# Mutating a nanobody against tail protein X

The target was tail protein X from Cloacibacillus evryensis: MRTITTMSGDTWDVIAWRIWGDGADQGHMADLIGANQQHVQTAMFPGNVTLAVPEITEEEPASVPPWRQ

The starting nanobody, numbered sequentially along its chain, was: QVQLVESGGGSVQAGGSLRLSCAASGRTDSLLLVAWFRQAPGKERENVAVIVWSTGSAYYAESVKGRFTISRDNAKNTVYLQMNSLKPEDTAVYYCAALDGLRPSRHGFSGFGYWGQGTQVTVSS

Modelled complex:
């Protein structure tokens, strides 16, 4: 299991960005929070908390024509 | 705006099973997480299970692993908590809660913004 260690003042969105960079979206953040359910209500982390980094199974984009959206 | 309605609570004897439902309505397409929390009298509310809305990935508190299962029925926008091998310690009001990605100015995490009314689960020995 891949892990990451928090820095003091980290929030979930910052941690997700540190893991996945500019490609991070709200889905990545949701997976990250869920994988660390013991911290699900944490707003701001102290330093040195170890979090699990989930492996994201991307759904293939739906093969849906634009006019069906 | 999302509305959450729990159902399925009740009384059972230890070792029994119950299935809680959380029906979500409104603007559900932007939900990120749905979670079940519980609060026993005189105790702080605690998370028991979380499901990632888009992927269905499920996570559990250690005290319920192997006994509880969270799942989602995408067709009905409903999240379930199947509770097996119930113990008197599981007695609590169970709440469904949702985390939404549409709230503006989410520079800090403000927690779950939508909550159901709660449903009582009572497990007698």
């Amino acid at each position: 299991m891949r892990t990451i260690t928090t820095m003091s003042g980290d929030t979930w969105d910052v941690i997700a960005w540190r893991i996945w960079g500019d490609g991070a979206d709200q889905g990545h953040m949701a997976d990250l929070i869920g994988a660390n359910q013991q911290h699900v209500q944490t707003a701001m982390f102290p330093g040195n908390v170890t979090l699990a980094v989930p492996e994201i199974t991307e759904e293939e984009p739906a093969s849906v024509p634009p006019w069906r959206q | 705006q999302v509305q959450l309605v729990e159902s399925g609570g009740g009384s059972v004897q230890a070792g029994g099973s119950l299935r809680l439902s959380c029906a979500a309505s409104g603007r559900t397409d932007s939900l990120l997480l749905v979670a079940w929390f519980r609060q026993a009298p005189g105790k702080e509310r605690e998370n028991v299970a979380v499901i990632v809305w888009s992927t269905g990935s499920a996570y559990y508190a250690e005290s319920v692993k192997g006994r509880f299962t969270i799942s989602r029925d995408n067709a009905k926008n409903t999240v379930y908590l199947q509770m097996n091998s119930l113990k008197p310690e599981d007695t609590a009001v169970y709440y469904c809660a949702a985390l939404d990605g549409l709230r503006p100015s989410r520079h800090g995490f403000s927690g779950f913004g939508y909550w159901g009314q709660g449903t009582q689960v009572t497990v007698s020995s």

All structures and binding effects described here came from computation, not experiment.

## Round 1: L33F + V50T + F109I

Predicted binding after L33F + V50T + F109I fell sharply, and the mutations were dropped. Binder L33 had rested against the target's helical A30 and I33, V50 had grazed G34, Q37 and V40, and F109 had met W12, T42 and A43. The variant could not be placed reliably, perhaps because these largely nonpolar contacts were reshaped together.

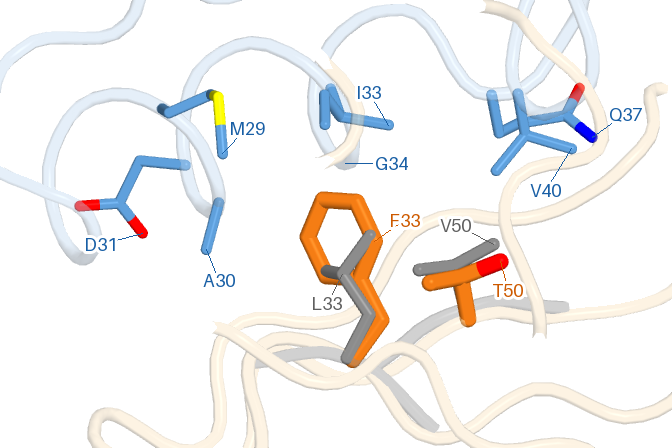
L33F and V50T are overlaid on the earlier pose near target A30, I33, G34 and V40, with old side chains gray, new ones orange and target residues blue. Dashes in these pictures mark polar contacts in a single prediction; the text goes by what most predictions agree on, which may be fewer bonds.

## Round 2: D29S + T55R + R106Y

D29S + T55R + R106Y left the nanobody a stronger predicted binder and became the best design so far. In CDR2, T55 had only brushed target D31, whereas R55 formed salt bridges with D31 and E58. Binder S57 and Y59 also gained hydrogen bonds to D31. Neither S29 nor Y106 held a lasting contact, so pairing a long cation with acidic residues was the likeliest explanation, although it was not isolated.

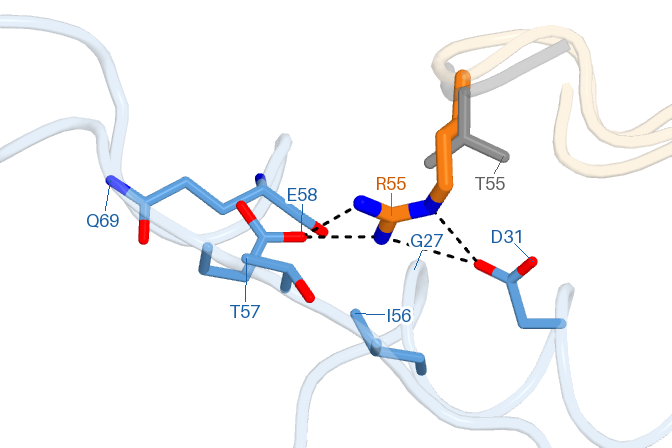
T55R is shown with target D31, T57 and E58.

## Round 3: S110A

Against the best design so far, S110A likely tied on binding and was not kept. The pose shifted, but neither serine nor alanine at this CDR3 position consistently touched the target, suggesting that the hydroxyl contributed little.

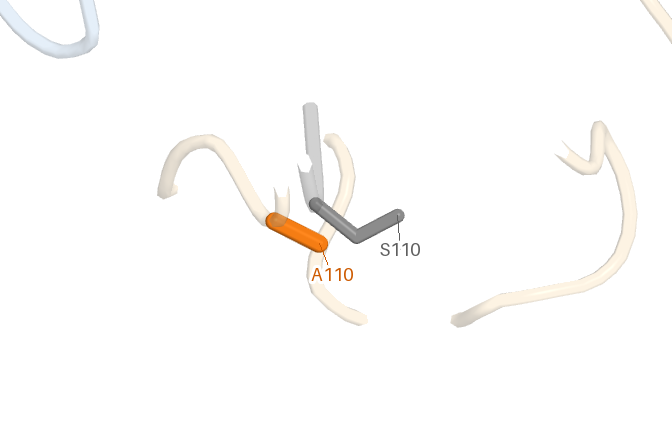
S110A is shown with no target residue close enough to be drawn.

## Round 4: Y59S + D100G + R103P + F112K

Modelled binding improved after Y59S + D100G + R103P + F112K, and all four were carried forward. Binder Y59 had hydrogen-bonded to target D31 and covered G34 and A35; the smaller S59 bonded to the G34 backbone and lay against Q37. K112 gave up the contact of F112 with target V40, while positions 100 and 103 remained unengaged.

As the pose shifted, binder N47 and V50 settled against target Q37, and Y106 gained a backbone-to-backbone hydrogen bond with target W12. The bonds from binder S57 to D31 and G101 to Q26 were lost. The gain could not be assigned to one mutation.

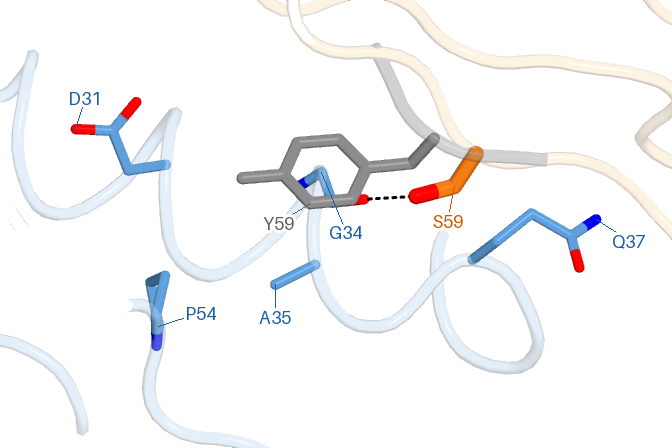
Y59S is shown with target D31, G34, A35 and Q37.

## Round 5: L31I + S110A + G113P

L31I + S110A + G113P yielded a stronger binder in the prediction, and the set was retained. Binder S110 by now touched target A43, and A110 reached Q41 as well. Positions 31 and 113 made no persistent contact before or after, though proline may have stiffened CDR3. Binder R55 gained a hydrogen bond to the target T57 backbone, and the G101 backbone regained its bond to Q26. Since S110A alone had been neutral in an earlier design, its share was uncertain.

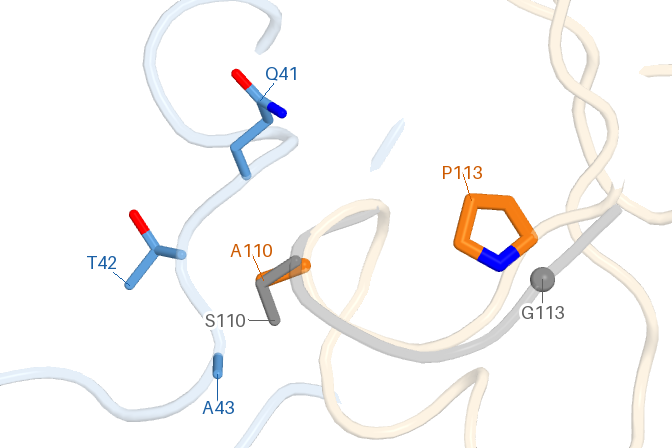
S110A and G113P are shown with target Q41, T42 and A43.

## Round 6: L32Y

Against the best design so far, L32Y likely lost on binding by a wide margin and was discarded. In CDR1, L32 had nestled against the target's helical Q26 and A30. Y32 instead touched and hydrogen-bonded to target D13, in a different pose. The larger, more polar ring probably did not fit the leucine's site, and the new bond did not compensate.

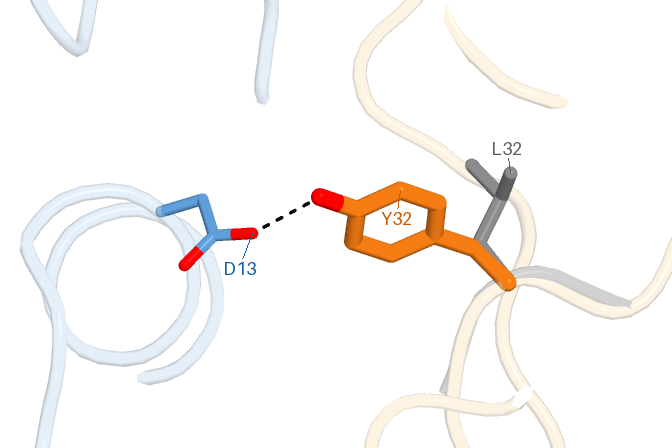
L32Y is shown near target D13, with the old binder laid onto the new pose.

## Round 7: V50S + S105E + H107V + A110V

Computed binding after V50S + S105E + H107V + A110V dropped steeply, so none was kept. Binder V50 had contacted target G34 and Q37, S105 had skimmed M29 and I33, and H107 and A110 had both met A43. No dependable pose emerged. Lost nonpolar surface at 50, a charge near hydrophobic residues at 105, or branching at 107 and 110 could each have contributed.

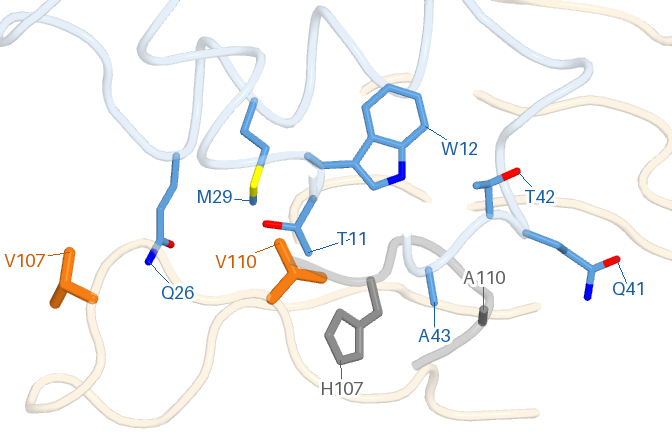
A110V and H107V are overlaid on the earlier pose near target Q41, T42 and A43.

## Round 8: L33F + G101A + G108L + A110V

L33F + G101A + G108L + A110V made a much weaker predicted binder and was rejected. Every mutation added bulk near the target: binder L33 had adjoined A30 and I33, the G101 backbone had bonded to Q26, G108 had lightly touched W12, I33, V40 and T42, and A110 had met Q41 and A43. Crowding was plausible, but the variant's placement was too uncertain to confirm it.

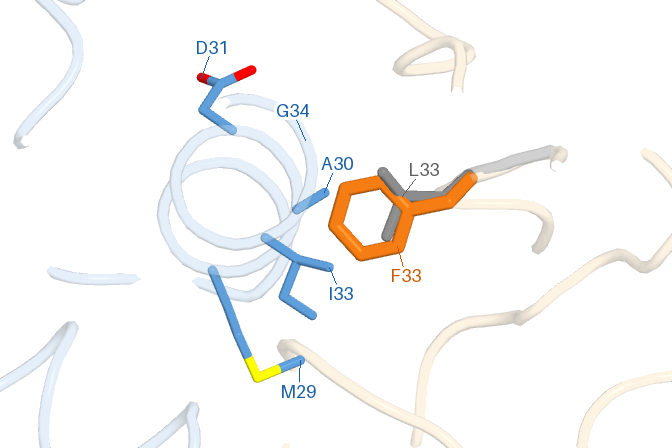
L33F is overlaid on the earlier pose near target A30, I33 and G34.

## Round 9: L33N + R55K + G108R + F109L

Compared with the best design so far, L33N + R55K + G108R + F109L was expected to lose heavily on binding and was set aside. Binder N33 put a polar amide where leucine had met target A30 and I33, and R108 replaced a glycine bordering hydrophobic residues. K55 kept the charge but lacked the guanidinium that had linked target D31 and T57. L109 removed the ring from a residue contacting target V40. Without a credible pose, these effects could not be separated.

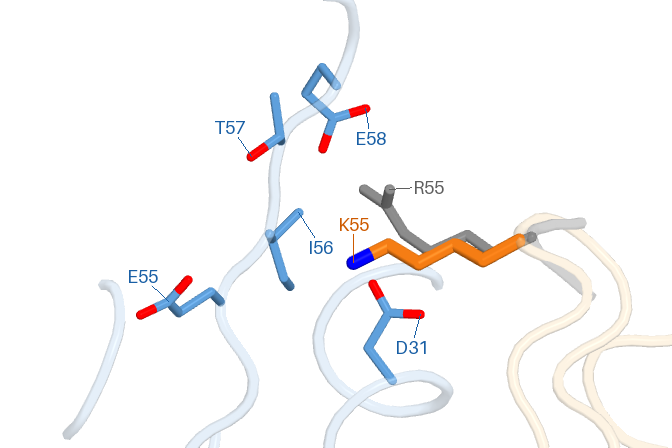
R55K is overlaid on the earlier pose near target D31, T57 and E58.

## Round 10: S59D

Predicted binding rose after S59D, which gave the new best design so far. Binder S59 had hydrogen-bonded to the backbone of target G34; D59 bonded to the Q37 backbone instead and still lay against that residue. Its carboxylate probably accepted a bond from a backbone amide in the loop following the helix. Binder V50 also gained contact with target V40, and Y106 with T11, suggesting a closer overall fit.

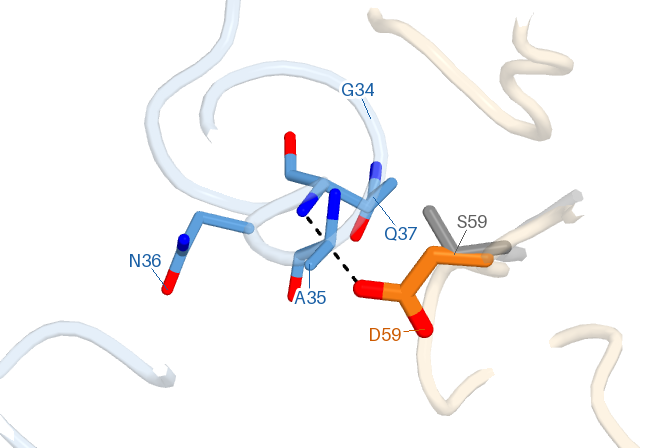
S59D is shown with target G34, A35, N36 and Q37.

## Round 11: R55S + Y106R + A110S + K112F

R55S + Y106R + A110S + K112F left a far weaker binder in the model and was not adopted. Binder S55 could not preserve the salt bridge to target D31. R106 replaced a tyrosine that had contacted target T11 and D13 and bonded to W12 through its backbone. The other mutations restored starting residues, at 110 beside target Q41 and A43 and at the unengaged 112. The complex was poorly defined, possibly because anchors in both CDR2 and CDR3 were disturbed.

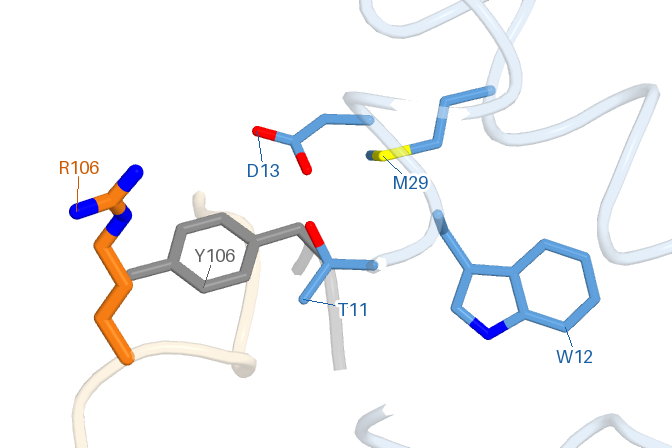
Y106R is overlaid on the earlier pose near target T11, W12 and D13.

## Round 12: L32F + L33Y + F109M

Against the best design so far, L32F + L33Y + F109M likely bound far worse and was dropped. Aromatic rings replaced both binder leucines facing target Q26, A30 and I33. Flexible methionine replaced F109, which had contacted target V40 and paired with its backbone. No reliable pose was found, consistent with the earlier suggestion that this helix face had little room for rings.

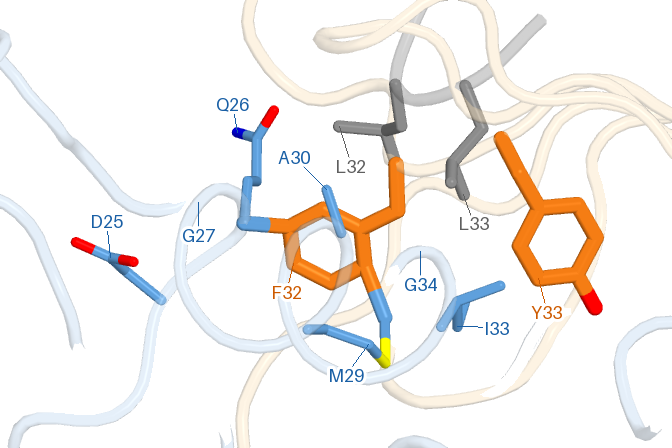
L32F and L33Y are shown with target Q26, A30 and I33.

## Round 13: S29D + R55S + P103R + A110G

Modelled binding declined sharply after S29D + R55S + P103R + A110G, and the variant was discarded. Binder S29 and P103 had made no lasting contacts. S55 again removed the charge paired with target D31, and G110 removed the methyl group beside Q41 and A43. Either loss might have mattered, but the new arrangement remained unresolved.

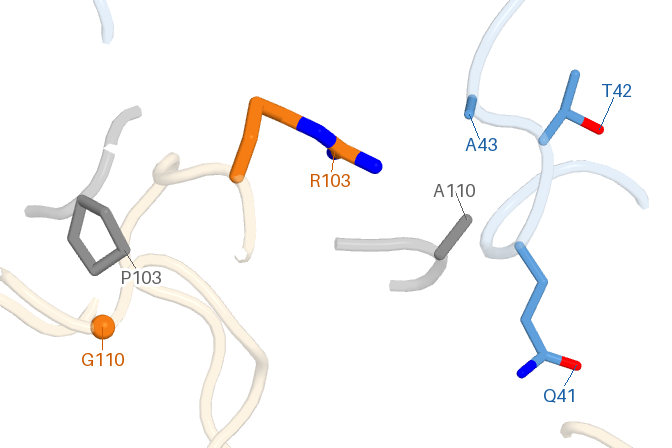
A110G and P103R are overlaid on the earlier pose near target Q41, T42 and A43.

## Round 14: R55Y + S105V + F109L

R55Y + S105V + F109L produced a much weaker predicted binder and was not retained. Binder Y55 could not form a salt bridge with target D31, V105 added branching where serine had grazed Q26, M29 and I33, and L109 replaced the ring near V40. No trustworthy pose showed which mattered most.

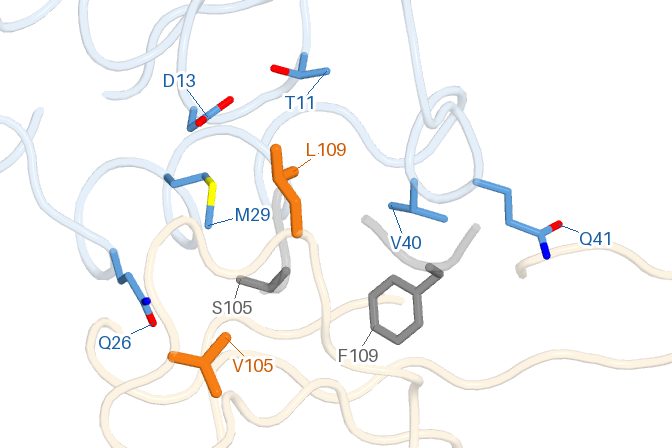
F109L and S105V are overlaid on the earlier pose near target Q26, M29 and V40.

## Round 15: L32R + V50T + G101P

Relative to the best design so far, L32R + V50T + G101P likely lost badly on binding and was rejected. Binder R32 brought charge to the leucine's site at target Q26 and A30, and T50 added a hydroxyl where valine had met G34, Q37 and V40. P101 constrained a backbone that had just brushed Q26. Added polarity or loop strain may explain why no convincing pose formed.

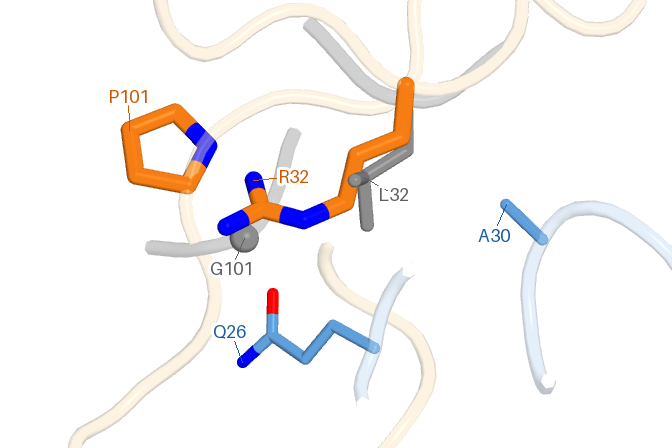
L32R and G101P are overlaid on the earlier pose near target Q26 and A30.

## Round 16: D59Y + Y106E + H107N

Computed binding after D59Y + Y106E + H107N was greatly reduced, and the set was dropped. Binder Y59 covered target G34, A35 and Q37 but lost the hydrogen bond to the Q37 backbone. E106 lost the tyrosine's contacts with target T11, W12 and D13, perhaps repelled by D13, and N107 no longer reached A43. In the shifted pose, new contacts from binder F37 to V40 and V52 to D31 apparently did not compensate.

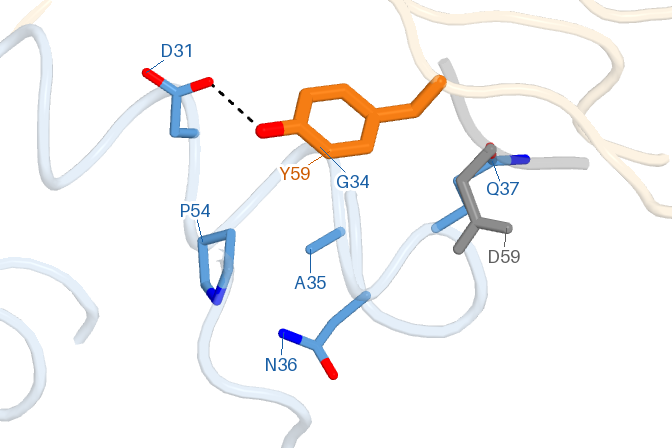
D59Y is shown with target G34, A35 and Q37.

## The final design and what the predictions favored

The best design overall came from round 10 and carried D29S + L31I + T55R + Y59D + D100G + R103P + R106Y + S110A + F112K + G113P. It was predicted to bind far better than the start, with a confidently modelled interface.

Its sequence was: QVQLVESGGGSVQAGGSLRLSCAASGRTSSILLVAWFRQAPGKERENVAVIVWSRGSADYAESVKGRFTISRDNAKNTVYLQMNSLKPEDTAVYYCAALGGLPPSYHGFAGKPYWGQGTQVTVSS

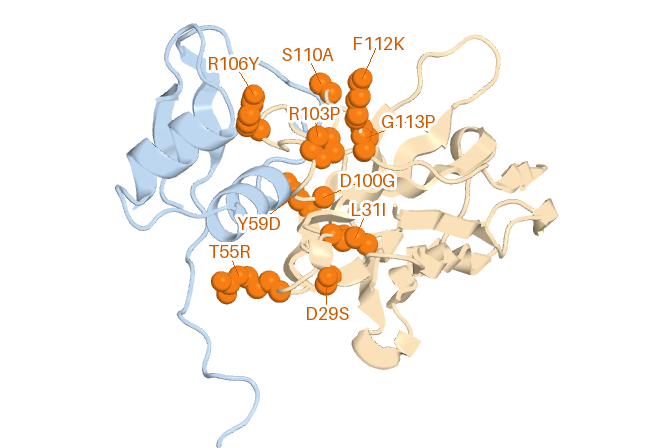
The final complex is shown with the target pale blue, the binder pale orange and side chains that differ from the start as orange spheres.

The predictions favored aliphatic binder side chains along the target's helix and adjoining loop: L32 and L33 around A30, V52 beside A30, and V50 against G34, Q37 and V40. Polar contacts complemented these, with binder R55 pairing with target D31 and the T57 backbone, and D59, N47 and the A61 backbone bonding to Q37. In CDR3, the favored design placed aromatic Y106 along target T11 to D13 and F109 at V40, both making backbone hydrogen bonds, with H107 and a small A110 at A43.

The predictions argued against rings or polar groups at binder positions 32 and 33, hydroxyls at 50, added bulk at 101, 105, 108 and 110, and replacement of R55, Y106 or F109. Most of this evidence came from combined mutations; the clearest single-position results favored leucine over tyrosine at 32 and aspartate over serine at 59.